Q: The target is a DUF2726 domain-containing protein from Aeromonas, with this sequence: MVFGMKNNNKKSAYISSVPLNPLEMVFLNWIFESVPGRVVFPKIKLTDFVKQNQAAGGIVGPARAKLNSFLFLEECCVDFLICDSSFNPICAIDLVGNKDGRSKTHERRKARALIEAGIRHAIIDPRGNPEEKKGLIRNFSK

The starting binder is this nanobody: EVQLVESGGGLVQAGGSLRLSCVASGIDFSRHPMAWYRQPPGNERDWVATIFDDSTYYADSVKGRFTVSRDNAKNTLYLQMNSLEPEDTATYYCWDMTLDIWGQGTLVTVSS

The predicted pose of the binder on its target:
């Protein structure tokens, strides 16, 4: 499925663009095919669906820890978030190859934050056997 | 520190069997999708098998010959390889698909 059409006006300062690369578009279509009753959000920031636990006390120590955690979440996104029909997050998926420039430490901290929030996380290679990928999507979205 | 360590590779004659192990330390991978990949000499890594919960998935080239499994009490992933062929010669790696952690690999050589 192709979203939108490019504006071919060379005189404009701005033109439209397809918002997903080809592998992302293929994978999004696999999500639609595999779990048609779910809601999916491509390219969503963690701060849109993950919040800090508000149980922390103290002004100086906990406040600094809260700021550091918030700044980290501001840096994080996932390639796809799959939610139930009430928009509750179920699982997050990142595609192999979409994390250029991010350290392994950064990505592991993101994965742990998702796990702590009760959101399953997997990194999936969009190349290869489509039936494996669709099977993972179905199982992961339960 | 989180680590995955593969073992069980070696030299085997065509038609033989090997069982590879991947022991995880520093994490409980029981709720993570896990995979086996292999890298034949001079080639890119190829997908072999994936396990998540009770579901298993296999590349066409190994289906019916290889079985992926895990023992969550031992935090260990297994690959049982039967009816080995020279084309199965590769370094085999395990991958934690949630944390993006790879093992160092174990070499399997299948001689004709």
């Amino acid at each position: 499925m192709v979203f939108g059409m490019k504006n071919n006006n060379k005189k404009s300062a701005y033109i439209s663009s397809v918002p997903l690369n080809p592998l992302e578009m293929v994978f999004l279509n696999w999500i639609f095919e595999s779990v048609p009753g779910r809601v999916v959000f491509p390219k969503i920031k963690l701060t849109d669906f993950v919040k800090q636990n508000q149980a922390a006390g103290g002004i100086v120590g906990p406040a600094r820890a809260k700021l550091n955690s918030f700044l980290f979440l501001e840096e994080c996104c996932v390639d796809f978030l799959i939610c139930d029909s009430s928009f509750n997050p179920i699982c997050a998926i990142d595609l192999v190859g979409n994390k250029d420039g991010r350290s392994k430490t950064h990505e592991r901290r993101k994965a742990r934050a998702l796990i702590e929030a009760g959101i399953r996380h997997a990194i999936i290679d969009p190349r290869g056997n489509p039936e494996e990928k669709k099977g993972l999507i179905r199982n992961f979205s339960k | 520190e989180v680590q995955l360590v593969e073992s069980g590779g070696g030299l085997v004659q065509a038609g033989g069997s090997l069982r590879l192990s991947c022991v995880a330390s520093g994490i409980d991978f029981s709720r993570h999708p896990m995979a086996w990949y292999r890298q034949p000499p001079g080639n890119e890594r190829d997908w072999v098998a994936t396990i998540f919960d009770d579901s298993t998935y296999y590349a066409d080239s190994v289906k019916g010959r290889f079985t992926v499994s895990r023992d969550n009490a031992k935090n260990t992933l297994y690959l049982q390889m039967n009816s080995l062929e020279p084309e199965d010669t590769a370094t085999y790696y395990c991958w934690d698909m949630t944390l993006d952690i790879w093992g160092q690999g174990t070499l399997v050589t299948v001689s004709s």

A: Every structure and outcome here is computed by a structure prediction model, with no binding measured.

Q: Numbering sequentially along each chain, what does D100L in the binder's CDR3 do?

A: It scores far below the starting sequence. The aspartate rests against target I123, and although leucine might seem a natural partner for isoleucine, the variant cannot be placed reliably on the target. This suggests that the position needs something other than hydrophobicity. The starting design remains the parent sequence, the one on which the next variant is built.

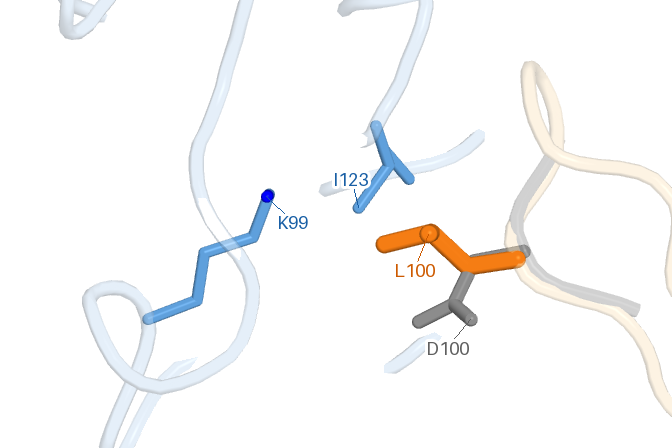
D100L is overlaid on the parent pose near target K99 and I123, with the old side chain gray, the new one orange and target residues blue. Here and below, any dashes link polar atoms that lie close in one sampled model; only those that persist from model to model count as bonds in the text.

Q: What about D54E+Y57W in CDR2?

A: The modelled interaction gets stronger. Binder position 54 makes no lasting contact as either acid. At 57, tyrosine lies against target E132 and G135, and tryptophan keeps both while reaching L136. Glycine leaves room on a helix surface, which a broad ring plausibly covers well, though the pair does not separate the effects of its substitutions. Nearby, binder F52 picks up target L136 as binder T50 loses it. Both substitutions enter the parent sequence.

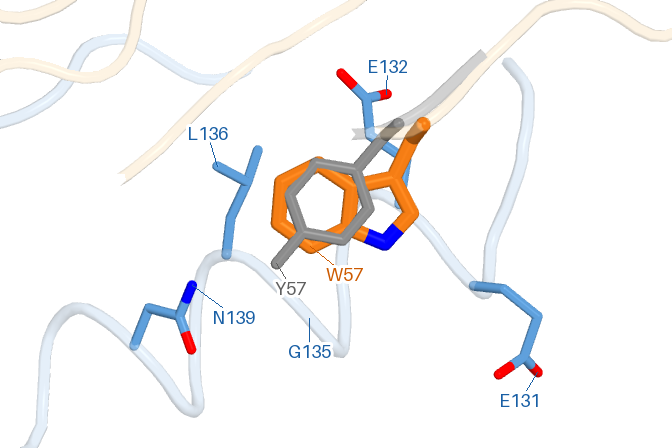
Y57W is shown with target E131, E132, G135, L136 and N139.

Q: How does L99H in CDR3 fare?

A: It falls far below the parent sequence and is dropped. Leucine only grazes the target helix at R108, A111, R112 and I115, and with histidine no dependable binding arrangement emerges. A polar ring may be a poor match for alanine, isoleucine and the hydrocarbon stems of the arginines.

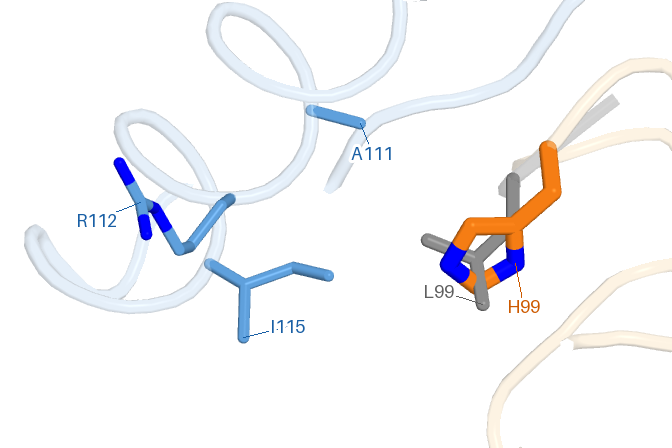
L99H appears beside target A111, R112 and I115.

Q: And W57Y+D100G?

A: The modelled interaction becomes much weaker, so the parent sequence stands. Tyrosine at 57 holds on to target E132 and G135 but gives up L136. In the parent, binder D100 forms a salt bridge with target K104, makes a backbone hydrogen bond to R108 and leans on I123, whereas glycine merely brushes I123. Either substitution could account for the drop.

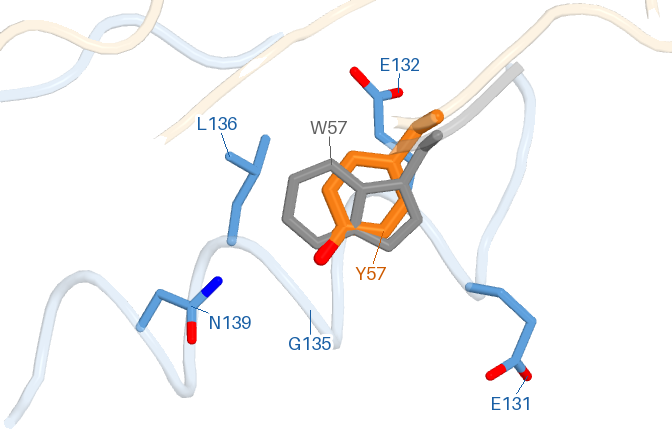
W57Y is drawn with target E131, E132, G135, L136 and N139.

Q: What happens with F52Y in CDR2?

A: This variant scores above the parent sequence and replaces it. Phenylalanine touches target L136, N139 and F140. Tyrosine stays on N139 and F140, while binder T50 regains L136. The aromatic ring is preserved, but the added hydroxyl shows no hydrogen bond to the target, so the contacts do not clearly explain the gain.

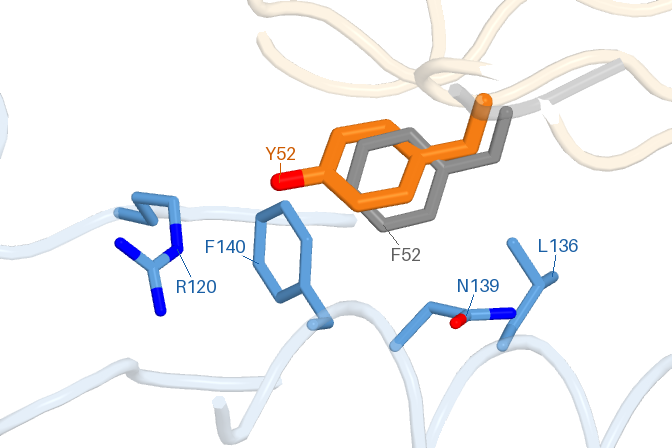
F52Y is shown among target R120, L136, N139 and F140.

Q: What comes of P33Q+T98I, in CDR1 and CDR3?

A: It scores far below the parent sequence, and neither substitution is kept. In the parent, binder P33 sits against target F140, while binder T98 touches target I115 and H121 and shares hydrogen bonds with H121. The variant's placement is uncertain. Isoleucine lacks threonine's hydroxyl, and glutamine puts a flexible polar chain where a compact ring was, so either could be responsible.

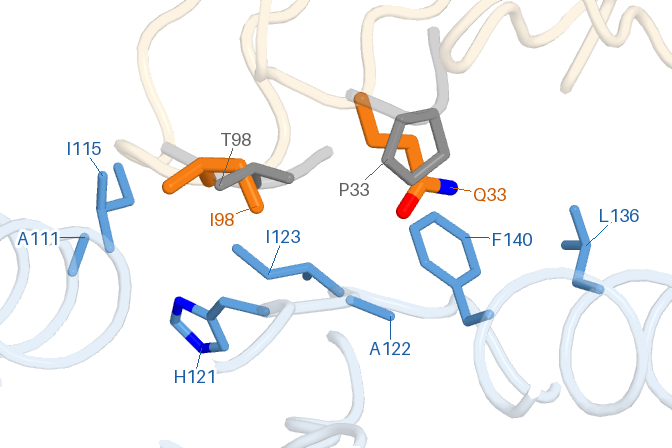
T98I and P33Q appear with target A111, I115, H121, A122, I123, L136 and F140.

Q: What is the effect of T50P in CDR2?

A: It comes out about level with the parent sequence, which is retained. Threonine hydrogen-bonds to target E132 and nestles against E132 and L136. Proline cannot donate that bond, and it meets target P22 instead, with the nanobody in a different pose. The tie therefore does not show that proline suits the original interface.

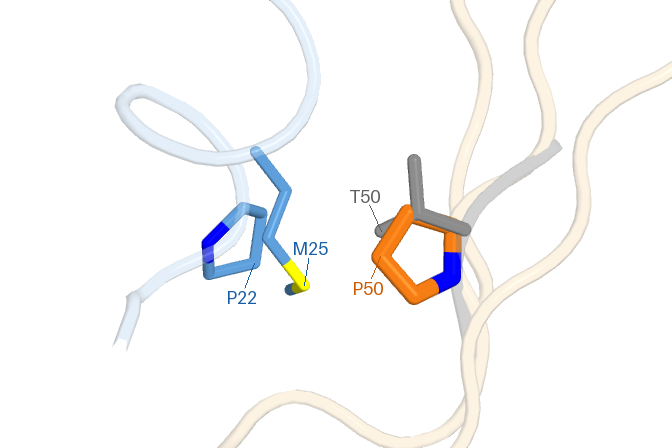
T50P is shown near target P22 and M25, with the parent binder overlaid on the variant's pose.

Q: How about W57F+D100G?

A: The modelled interaction weakens sharply, and the pair is set aside. The parent's W57 spans target E132, G135 and L136, and its D100 engages target R108 and I123. The variant has no trustworthy pose to compare. A smaller ring and a more flexible CDR3 are both possible causes.

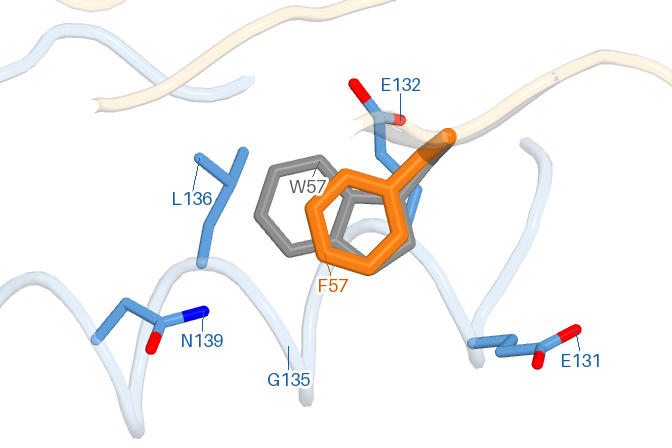
W57F is overlaid on the parent pose beside target E131, E132, G135, L136 and N139.

Q: Where does P33S+M97G land?

A: Far below the parent sequence, which is unchanged. Serine still meets target F140, and glycine in CDR3 preserves the main-chain hydrogen bond with target I123. The visible loss is elsewhere, as binder W95 parts from target V96. Removing proline and adding glycine can each loosen a loop, so the cost may lie in the support these residues give their neighbours.

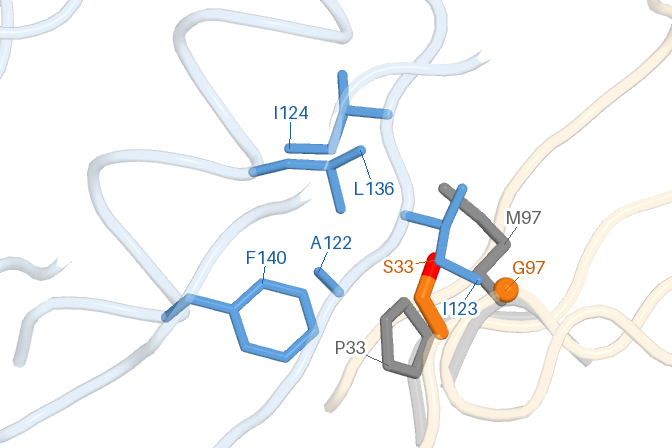
M97G and P33S are drawn with target A122, I123, I124, L136 and F140.

Q: What does D100P do?

A: The modelled interaction gets weaker, so aspartate stays. Proline maintains the contact with target I123 but loses the backbone hydrogen bond to R108. It restricts the main chain and, like leucine and glycine, removes a negative charge near target K104 and R108, which may be why aspartate is preferred.

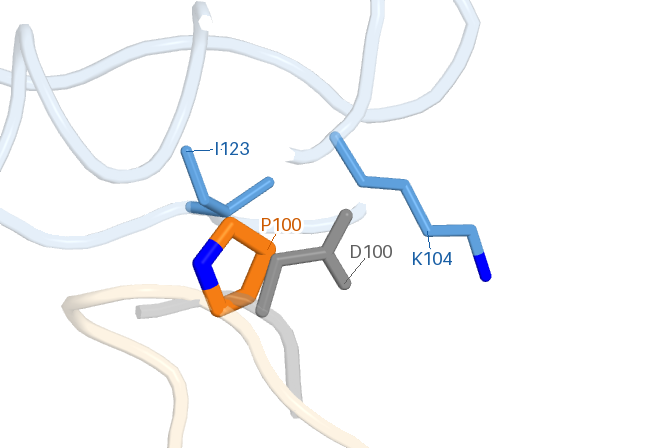
D100P appears next to target K104 and I123.

Q: And Y52K?

A: That variant scores far below the parent sequence and is discarded. Tyrosine lies on target N139 and F140, while with lysine the prediction settles on no reliable complex. A flexible, charged chain is probably a poor substitute for an aromatic face beside the target's phenylalanine.

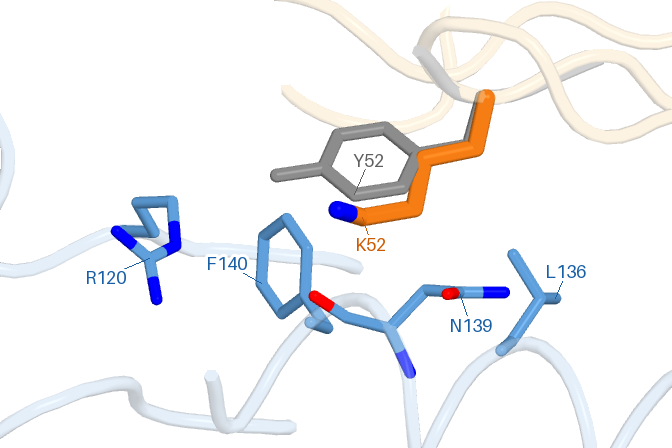
Y52K is overlaid on the parent pose with target R120, L136, N139 and F140.

Q: How does L99F turn out?

A: It strengthens the modelled interaction. Where leucine only skims target R108, A111 and R112, phenylalanine settles against them, extends to I115 and adds a backbone hydrogen bond to R108. Binder T98 gives up its own contact with target I115. A large nonpolar ring seems to fill this helix face better than leucine, without histidine's polarity. L99F joins the parent sequence.

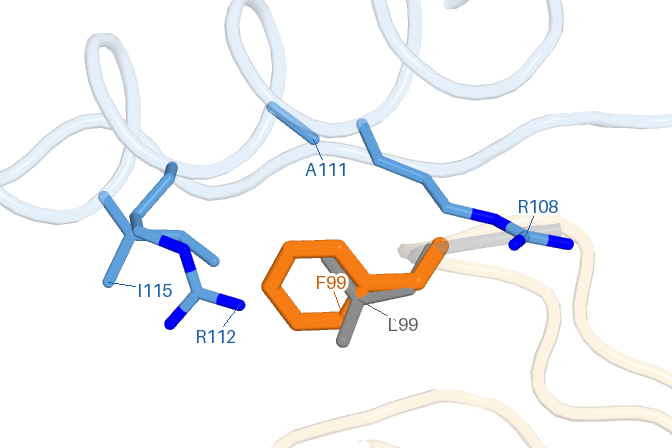
L99F is shown with target R108, A111, R112 and I115.

Q: What about Y52M+W57L?

A: The pair scores far below the parent sequence and is not carried forward. Methionine at 52 keeps target F140 but trades N139 for R120. Leucine at 57 keeps target G135 and L136 but loses E132. Binder W47, a framework residue, and T50 also lose their hydrogen bonds to target E132, and W47 leaves target N129. Replacing the rings appears to unsettle this whole patch, though their separate shares are unknown.

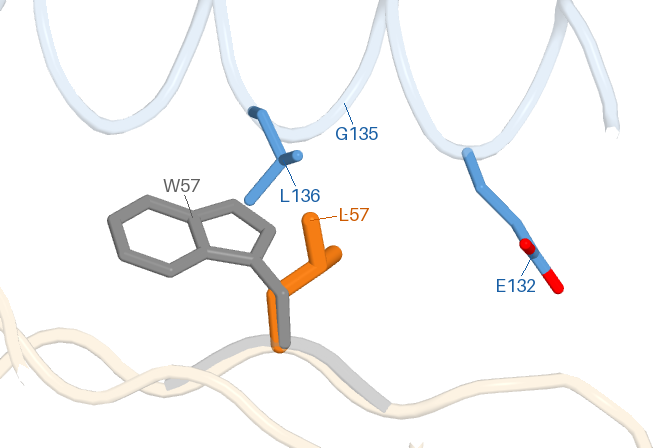
W57L appears near target E132, G135 and L136, with the parent binder overlaid on the variant's pose.

Q: What happens with Y52H?

A: The modelled interaction is weaker, and tyrosine remains. Histidine retains target N139 and F140, adding contact with L136 and a backbone hydrogen bond to N139. These contacts do not explain the decline, although the site may prefer a larger ring.

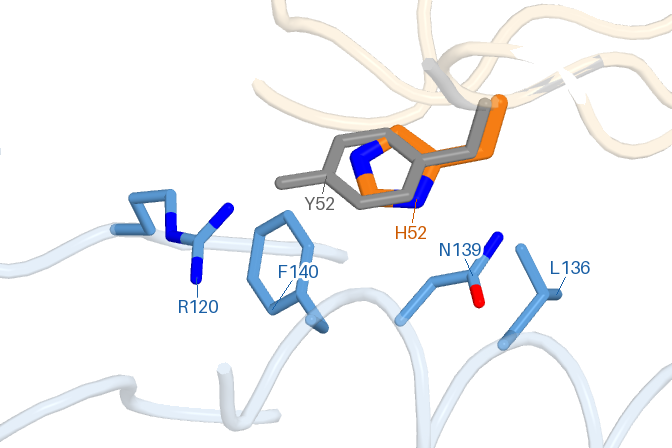
Y52H is drawn among target R120, L136, N139 and F140.

Q: How does R31G+W57Y compare?

A: It scores far below the parent sequence, which again stands. Binder position 31 in CDR1 has no persistent target contact before or after. Tyrosine at 57 gains a hydrogen bond to target N139 but loses L136, and binder D100 loses its backbone hydrogen bond to target R108. This fits a preference for tryptophan, but glycine could also be altering CDR1.

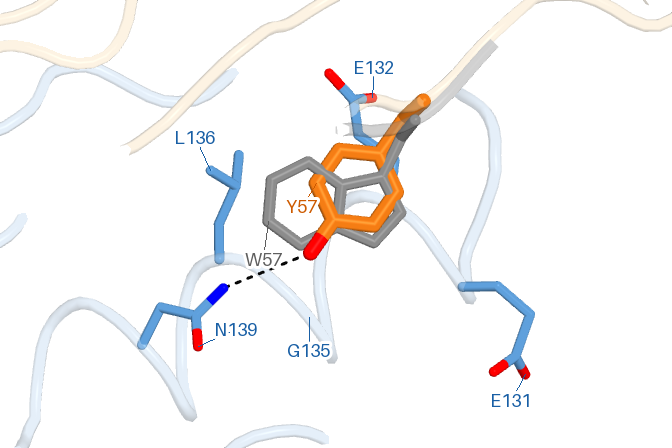
W57Y is shown beside target E131, E132, G135, L136 and N139.

Q: And W57M?

A: The modelled interaction gets much weaker, so tryptophan is kept. Methionine touches target G135, L136 and N139 but leaves E132. As in the variant containing W57L, binder W47 and T50 lose their hydrogen bonds to target E132, and W47 loses target N129. New contacts from binder Y52 to target R120 and binder M97 to target F140 do not compensate. This substitution isolates position 57, and suggests that tryptophan helps hold the network around target E132 together.

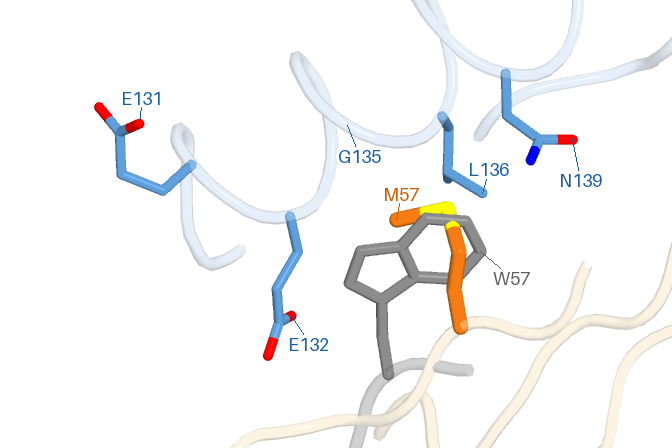
W57M appears with target E131, E132, G135, L136 and N139.

Q: Which design is best overall?

A: The one carrying F52Y+D54E+Y57W+L99F, which scores far above the start and has a confidently predicted interface. Its sequence is: EVQLVESGGGLVQAGGSLRLSCVASGIDFSRHPMAWYRQPPGNERDWVATIYDESTWYADSVKGRFTVSRDNAKNTLYLQMNSLEPEDTATYYCWDMTFDIWGQGTLVTVSS

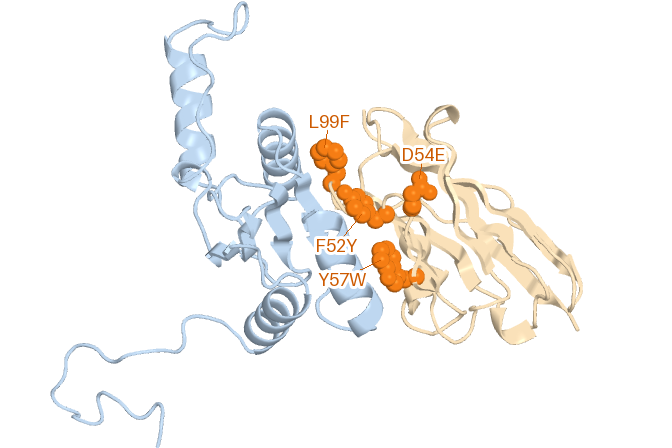
The whole final complex is shown with the target pale blue, the binder pale orange and the side chains of F52Y, D54E, Y57W and L99F as orange spheres.

Q: What does this target want from a binder?

A: The predictions favor aromatic side chains against its helices: tryptophan at binder 57 over target E132, G135 and L136, tyrosine at 52 on target N139 and F140, and phenylalanine at 99 across target R108, A111, R112 and I115.

Polar contacts accompany those rings. Aspartate at binder 100 pairs with target K104 and hydrogen-bonds through its backbone to R108, binder W47 and T50 hydrogen-bond to target E132, and binder M97 and T98 bond to the target strand at I123 and H121. Binder P33, W95 and I101 add nonpolar packing, while E54 has no evident role at the interface.

The predictions disfavor histidine at binder 99, lysine or histidine at 52, methionine at 57, and leucine or proline at 100. Smaller rings or leucine at 57, glycine at 97 or 100, and replacements for P33 or T98 also look best avoided, though that evidence comes only from paired substitutions.